Designing a minibinder against the ferric uptake regulation protein

A tyrosine projects from a helix of the ferric uptake regulation protein of Alphaproteobacteria, offering a binder both an aromatic ring and a hydroxyl group. Around it lie nonpolar side chains, positively charged ones and a proline-bearing loop.

The target sequence is: MDIESLCAENGLRLTKPRRVILQVLSSMEDHPDALELHRRVAEIDPGIALATIYRTLRLLEEKGILEKHKFGDGPARFESADHPHHDHLIDVDTGDVIEFRSDEIERLQEEIARKHGFSIVSHKLEIYVKRRQ

The starting binder is: SIVEEFLEEFPPFTKEEDLDEAFDRFFRELKRRGLSSSEIAELLQEFFDEFQRRLREREEEEEQ

Co-folded model of the target and the binder:
């Protein structure tokens, strides 16, 4: 993620708090909620308020830089929108989120849409699972 | 809801800047009640959304 390019392409002013938040977002490979994100951001700049995190996350989501996901009953979680498309398995016992991509699923989705006279614009797939015994 | 009850007790907010104090007070209350980190994160999101919704409604009413 190139922070300066993302801001320029989306008409976003790069303030000091926004730079720190984007820095953390660009380095993460998981799906933190906003409270965990604040904890990570505070390790870099303790002066960034919790409310600033929520304001910034809303703005980034509105600009399409960030995707917000709600998996079941837990809090909303966030990831960069510039990741390759992937789907999610959610372990209902632990709350663990596993990213996956299946070309077979992608092909089936396209075939279904085509049979009904449509082209796919986008999709989301969340599969709620339990460990096998 | 705990979010709605807290917003009714908080002094009436009129602007976006009020969010900082409201957020800090709500967060401290949730921690005082001993809620888990996951529960707190969820309620903070609900609080944020409701605060913004009420602020937008107030702004729309003033524009009419």

Every structure and outcome here is a prediction, with no affinity measurements behind it. The binder's second and third helices cover the tyrosine, target Tyr54, and its surroundings. Mutated residues always belong to the binder, and their partners to the target. Each trial is compared with the baseline, the best design so far.

Trial 1 makes p.Asp20Ala and p.Phe27Gln in the second helix. Asp20 forms a salt bridge with target Arg55, while Phe27 rests against Leu35 and Leu50. Predicted affinity is far lower. The model cannot place this variant reliably, so its contacts are unknown. Removing a charge pair and putting a polar amide beside leucines could each be costly.

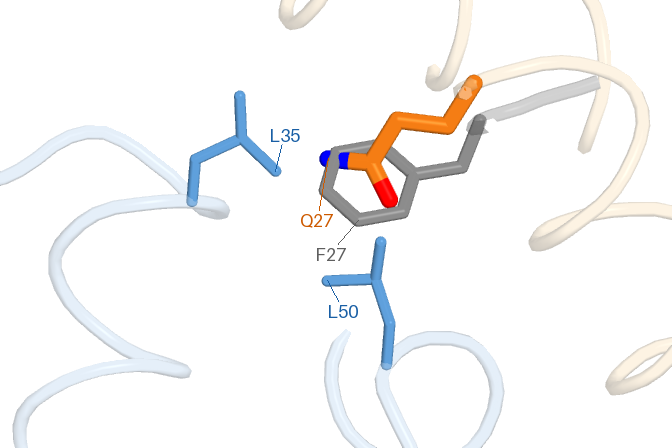
Mutation p.Phe27Gln beside target Leu35 and Leu50, with the old side chain gray, the new one orange and target residues blue. Throughout, dashed lines are the polar contacts of just the one model drawn; a bond that most other predictions lack is treated as absent in the text.

Trial 2 combines p.Leu19Tyr, p.Phe23Leu and p.Gln45Glu. Leu19 touches target Ala51 and Arg55, Phe23 touches Leu50, Ala51 and Tyr54, and Gln45, on the third helix, meets Tyr54. The variant underperforms in silico. Glu45 gains salt bridges to target Lys68 and Lys70 and a hydrogen bond to the Ala76 backbone. However, Leu23 and Glu45 both leave Tyr54, while Arg55 loses Tyr19's contact and a hydrogen bond from the binder's Glu16 backbone. These losses may outweigh the gains.

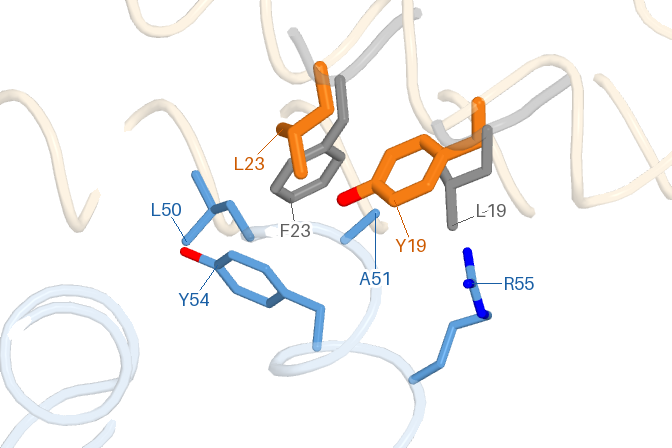
Mutations p.Phe23Leu and p.Leu19Tyr with target Leu50, Ala51, Tyr54 and Arg55.

Trial 3 introduces p.Glu16Gln, p.Asp20Trp and p.Gln45Ile. Both acids pair with target Arg55, and Gln45 lies against Tyr54. By the model, binding is much less likely. No dependable complex emerges, plausibly because the arginine loses its negative partners.

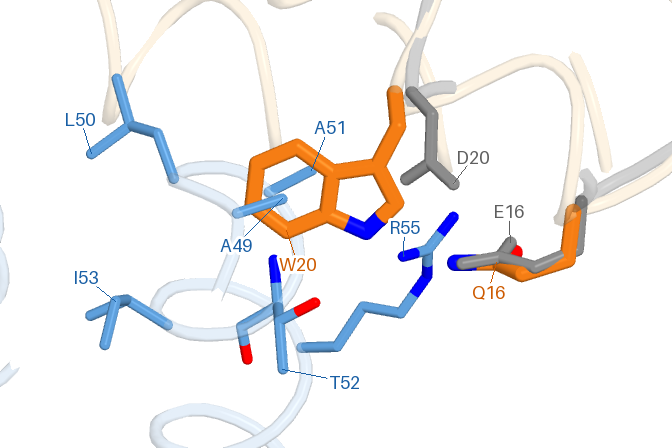
Mutations p.Asp20Trp and p.Glu16Gln, overlaid on the earlier pose, near target Ala51 and Arg55.

Trial 4 makes p.Asp20Ala, p.Ala41Gly and p.Glu42Arg. Asp20 pairs with target Arg55, Ala41 nestles against Leu35 and Pro75, and Glu42 touches Pro75 and bridges to Lys70. The design underperforms badly in silico. Ala20 and Gly41 only graze the target, Arg42 meets Gly74, and binder Glu16 loses its backbone bond to Arg55. Lost salt bridges and looser packing may both contribute.

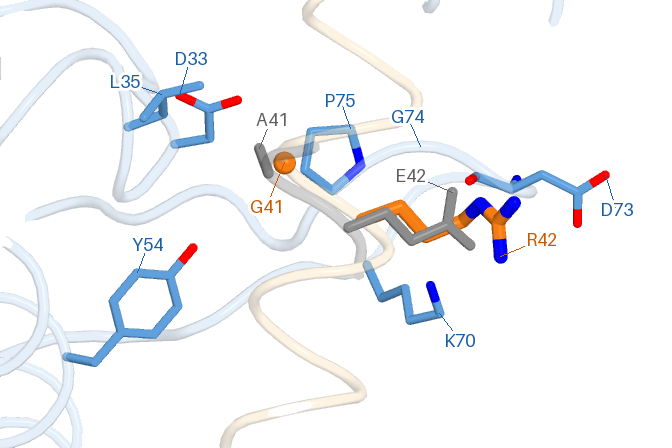
Mutations p.Glu42Arg and p.Ala41Gly with target Leu35, Lys70, Gly74 and Pro75.

Trial 5 pairs p.Leu19Ile with p.Gln45Asn, replacing the leucine against target Ala51 and Arg55 and the glutamine against Tyr54. Predicted affinity drops. Ile19 keeps only Ala51, and Asn45 trades Tyr54 for a hydrogen bond to Arg58. Binder Glu16 again loses its backbone bond, and Phe27 leaves target Leu35. Even similar side chains seem able to shift the fit.

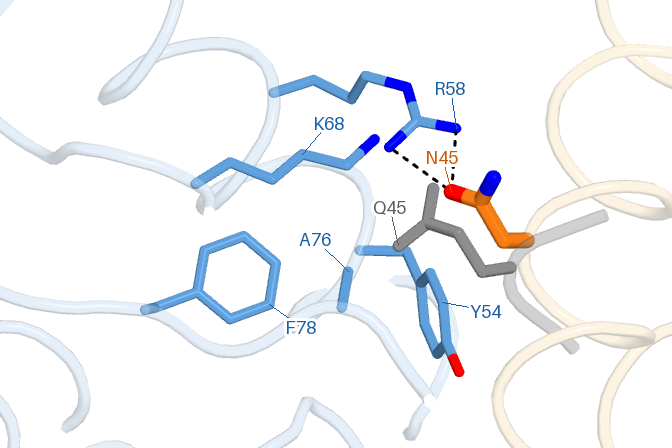
Mutation p.Gln45Asn near target Tyr54 and Arg58.

Trial 6 tests p.Phe23Met and p.Leu44His. Both original residues contact target Leu50 and Tyr54, and Phe23 also reaches Ala51. The model finds binding far less likely. Met23 retains Ala51 and Tyr54, while His44 keeps its neighbors and adds a hydrogen bond to Tyr54. Binder Asp49 loses its salt bridge to target Arg58. Burying polar histidine may cost more than its new bond repays.

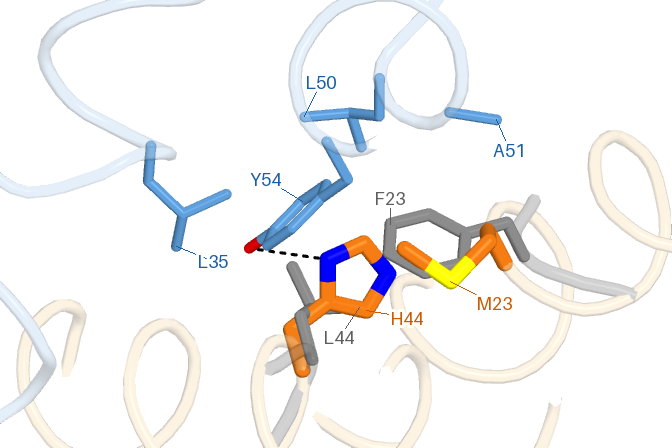
Mutations p.Leu44His and p.Phe23Met with target Leu50, Ala51 and Tyr54.

Trial 7 brings p.Asp20Asn, p.Ala41Ile and p.Gln52Trp. Asp20 bridges to target Arg55, Ala41 sits against Leu35 and Pro75, and Gln52, on the third helix, brushes Arg58. Predicted affinity falls sharply. The binder's placement is uncertain, but asparagine lacks the charge for a salt bridge, and isoleucine may crowd the space alanine occupies.

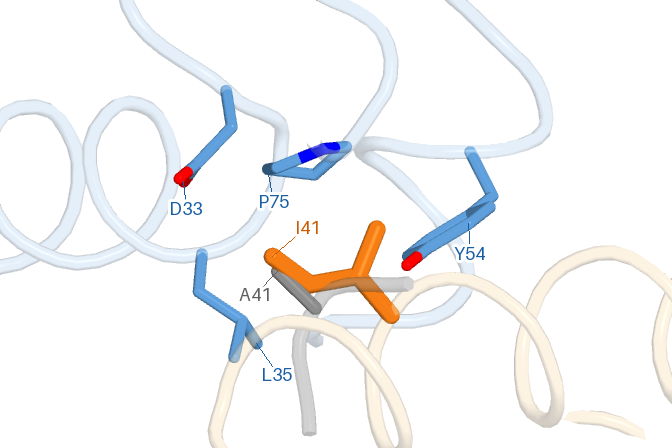
Mutation p.Ala41Ile among target Asp33, Leu35, Tyr54 and Pro75.

Trial 8 combines p.Glu8Asp and p.Phe23Met. Glu8, on the first helix, has no lasting target contact, while Phe23 covers target Leu50, Ala51 and Tyr54. The variant outperforms in silico and becomes the baseline. Asp8 stays clear of the target, Met23 touches Ala51 and Tyr54, and binder Leu19 slips off Arg55. These contacts do not explain the gain, and neither mutation is isolated. Still, Met23's presence here points toward His44 as the problem in trial 6.

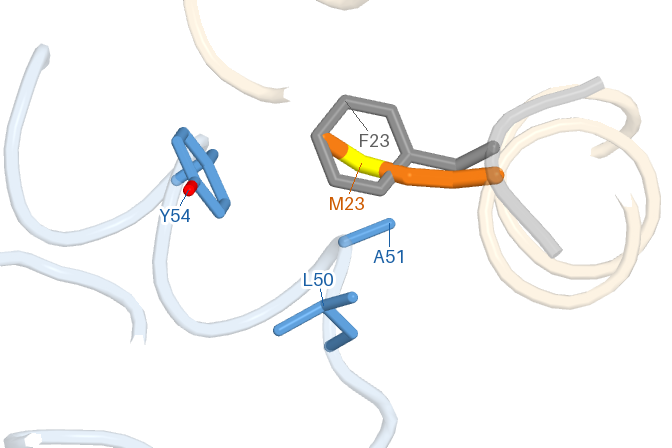
Mutation p.Phe23Met beside target Leu50, Ala51 and Tyr54.

Trial 9 makes p.Asp20Ala, p.Ala41Gly and p.Arg56Lys. Asp20 pairs with target Arg55, Ala41 touches Asp33, Leu35 and Pro75, and Arg56, on the third helix, lies near the like-charged Arg58. Predicted affinity is much lower. Lys56 has no persistent partner, Ala20 and Gly41 make only faint contact, and binder Glu16's backbone bond disappears. Easing repulsion apparently cannot offset the losses shared with trial 4.

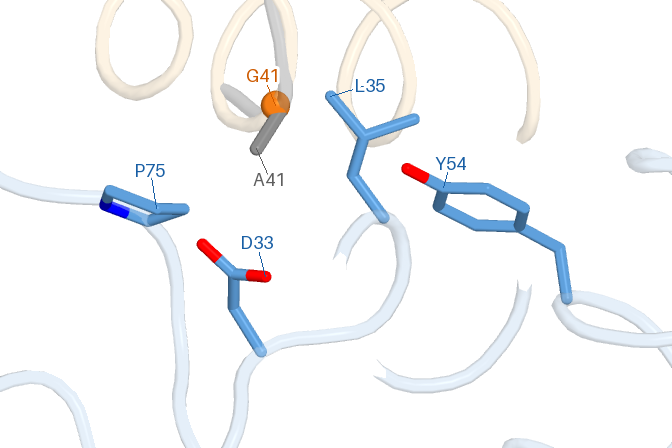
Mutation p.Ala41Gly with target Asp33, Leu35, Tyr54 and Pro75.

Trial 10 changes the third helix through p.Ser38Arg, p.Glu42Arg and p.Gln45Asp. Ser38 skims target Gly74 and Pro75, Glu42 contacts Lys70 and Pro75, and Gln45 leans on Tyr54. This design is more likely to bind, by the model, and all three mutations are carried forward. Asp45 hydrogen-bonds to target Tyr54 and the Ala76 backbone while touching Pro75. Arg42 keeps Pro75 but loses the salt bridge, and Arg38 approaches the like-charged Arg77. A short carboxylate linking the tyrosine to the loop is an attractive explanation, though Asp45 is not tested alone.

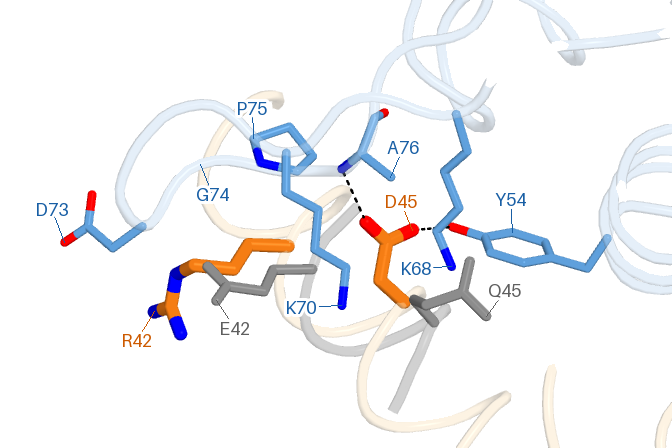
Mutations p.Glu42Arg and p.Gln45Asp with target Tyr54, Lys70, Pro75 and Ala76.

Trial 11 introduces p.Glu16Asp, p.Ser37Arg and p.Ala41Gly. Glu16 engages target Arg55, Ser37 at the start of the third helix grazes Leu35, and Ala41 contacts Asp33, Leu35 and Pro75. Predicted affinity is about unchanged, so the baseline stays. Asp16 preserves the Arg55 interactions, and Arg37 bridges to Asp33 and touches Leu35, perhaps compensating for Gly41's weaker packing. Since glycine is tolerated here, suspicion in trials 4 and 9 shifts toward Ala20.

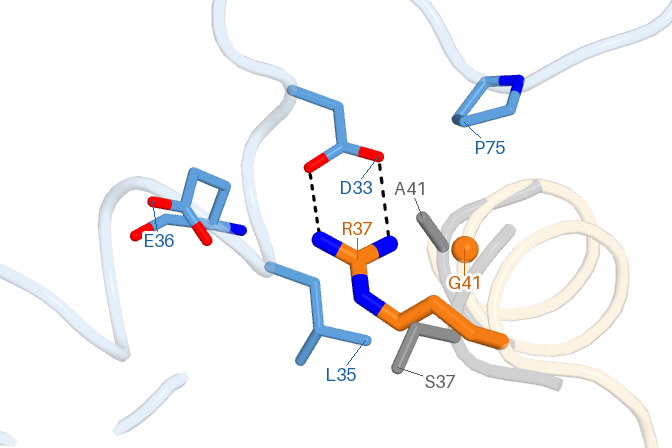
Mutations p.Ala41Gly and p.Ser37Arg near target Asp33, Leu35 and Pro75.

Trial 12 pairs p.Leu44Ile with p.Asp45Leu. Leu44 lies against target Leu50 and Tyr54, and Asp45 bonds to Tyr54 and Ala76. In silico, the variant underperforms by a wide margin. Its binding geometry is unresolved. Leucine cannot reproduce aspartate's hydrogen bonds, and isoleucine, branching nearer the backbone, may fit differently.

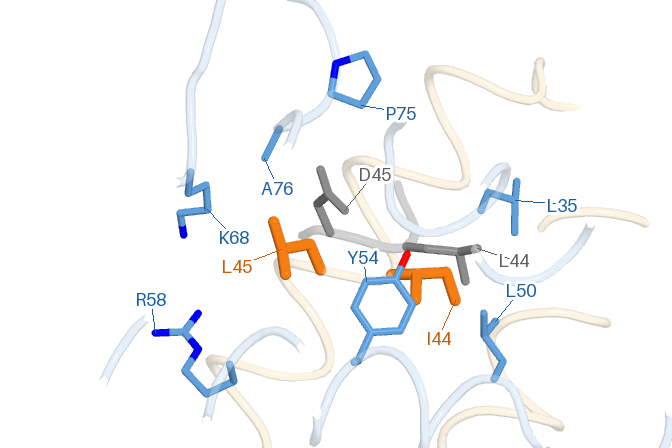
Mutations p.Asp45Leu and p.Leu44Ile with target Leu50, Tyr54, Pro75 and Ala76.

Trial 13 makes p.Asp45Val and p.Arg56Gln. Asp45 links target Tyr54 to the loop, and Arg56 neighbors Arg58. Binding becomes far less likely, by the model. No trustworthy arrangement is found. Because glutamine should relieve repulsion, the nonpolar valine is the likelier cause.

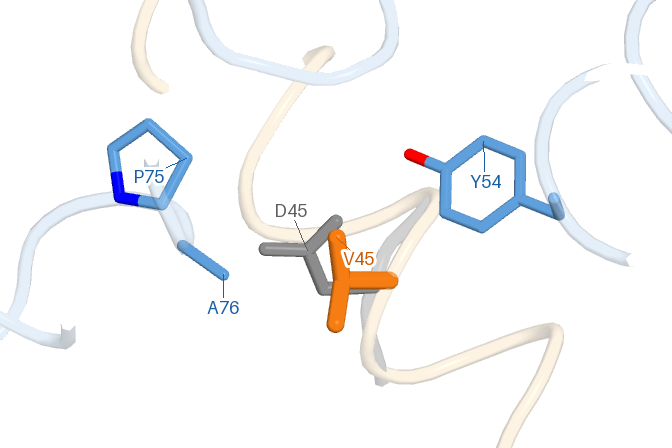
Mutation p.Asp45Val, overlaid on the earlier pose, beside target Tyr54, Pro75 and Ala76.

Trial 14 tests p.Glu16Asp and p.Gln52Met. Glu16 is bonded to target Arg55, while Gln52 just reaches Arg58. The variant roughly matches the baseline in silico and is not kept. Both new residues touch their arginines only lightly, and binder Phe48 regains an earlier contact with Arg55. Position 16 seems to have some latitude, perhaps because binder Asp20 remains.

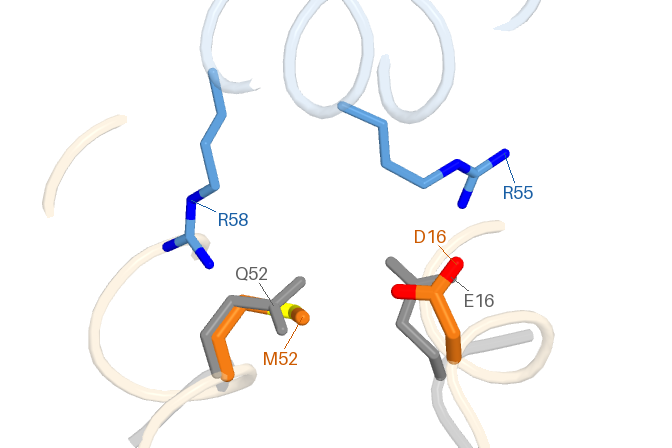
Mutations p.Glu16Asp and p.Gln52Met with target Arg55 and Arg58.

Trial 15 introduces p.Leu19Asp and p.Arg56Asp. Leu19 covers target Ala51 and Arg55, and Arg56 sits near Arg58. Predicted affinity is lower. Asp19 makes only glancing contact, Asp56 finds no stable partner, and binder Glu16 loses its backbone bond. Neither acid forms a salt bridge, so leucine's packing appears to be surrendered for little return.

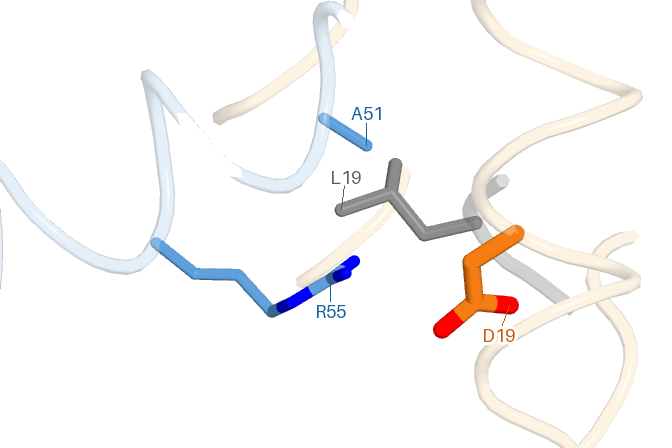
Mutation p.Leu19Asp beside target Ala51 and Arg55.

Trial 16 combines p.Glu16Asp with p.Asp49Glu. Glu16 holds target Arg55, whereas Asp49, on the third helix, no longer has a regular partner. The model finds binding about as likely, and the baseline stands. Asp16 maintains the Arg55 interactions and Glu49 brushes Lys68, suggesting that these charge-preserving swaps disturb little.

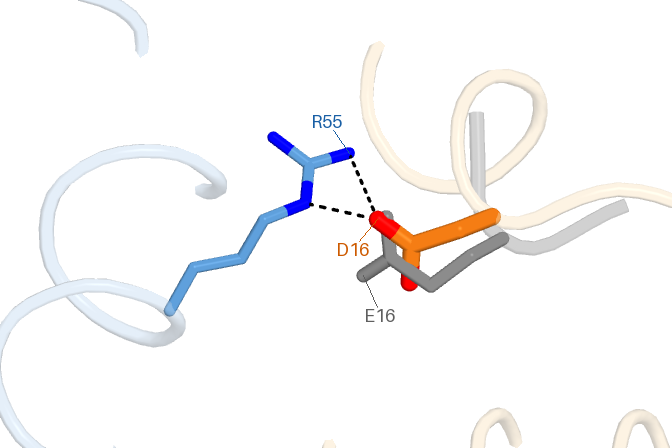
Mutation p.Glu16Asp with target Arg55.

Trial 17 makes p.Leu19Thr, p.Asp20Lys and p.Leu44Gln. Leu19 contacts target Ala51 and Arg55, Asp20 pairs with Arg55, and Leu44 meets Leu50 and Tyr54. Predicted affinity plunges. The model settles on no reliable complex. Lysine could repel the arginine, and both leucines give way to polar residues, leaving several possible causes.

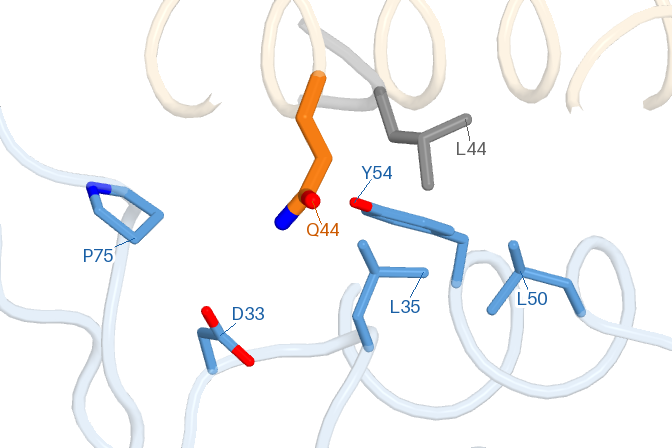
Mutation p.Leu44Gln among target Leu35, Leu50 and Tyr54.

Trial 18 pairs p.Asp49Glu with p.Gln52Met. Asp49 lacks a consistent contact, and Gln52 skims target Arg58. Performance in silico is essentially level, and neither mutation is kept. Glu49 forms a salt bridge with target Lys68, while Met52 remains marginal. A bridge at the interface's edge may add little because water competes for both charges.

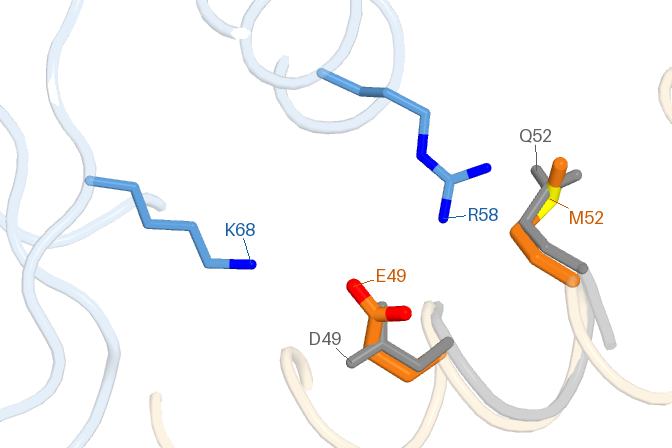
Mutations p.Asp49Glu and p.Gln52Met near target Arg58 and Lys68.

The best design overall comes from trial 10 and carries p.Glu8Asp, p.Phe23Met, p.Ser38Arg, p.Glu42Arg and p.Gln45Asp. Its interface is confidently modelled, and its predicted affinity is far higher than the starting design's.

Its sequence is: SIVEEFLDEFPPFTKEEDLDEAMDRFFRELKRRGLSSREIARLLDEFFDEFQRRLREREEEEEQ

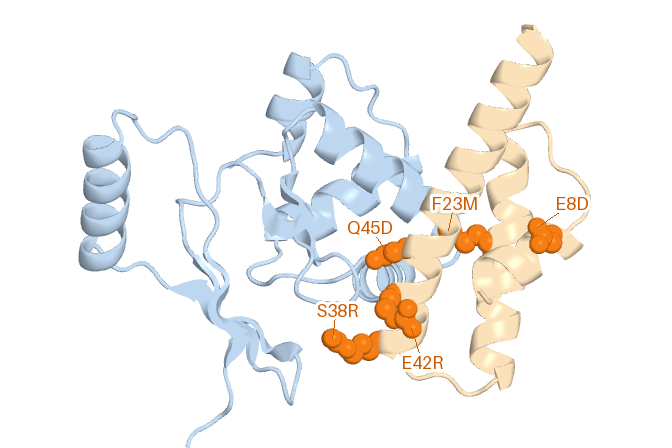
The whole final complex, with the target pale blue, the binder pale orange and side chains that differ from the start as orange spheres.

The predictions favor a nonpolar core flanked by well-placed acids. Binder Leu19, Met23, Phe27, Ile40, Leu44 and Phe48 cover target Leu35, Leu50, Ala51 and Tyr54, while small Ala41 fits against Pro75. Binder Asp20 pairs with target Arg55, supported by either acid at position 16, and Asp45 ties Tyr54 to the Ala76 backbone. Positions 49 and 52 appear more forgiving.

The predictions disfavor removing the charge at binder position 20, placing nonpolar side chains at 45, replacing leucine at 19 or 44, and putting polar groups into the core. Because mutations always come in groups, these preferences are inferences from recurring patterns. Extra salt bridges at the rim bring no clear predicted gain, so the core and the acids at 20 and 45 come first.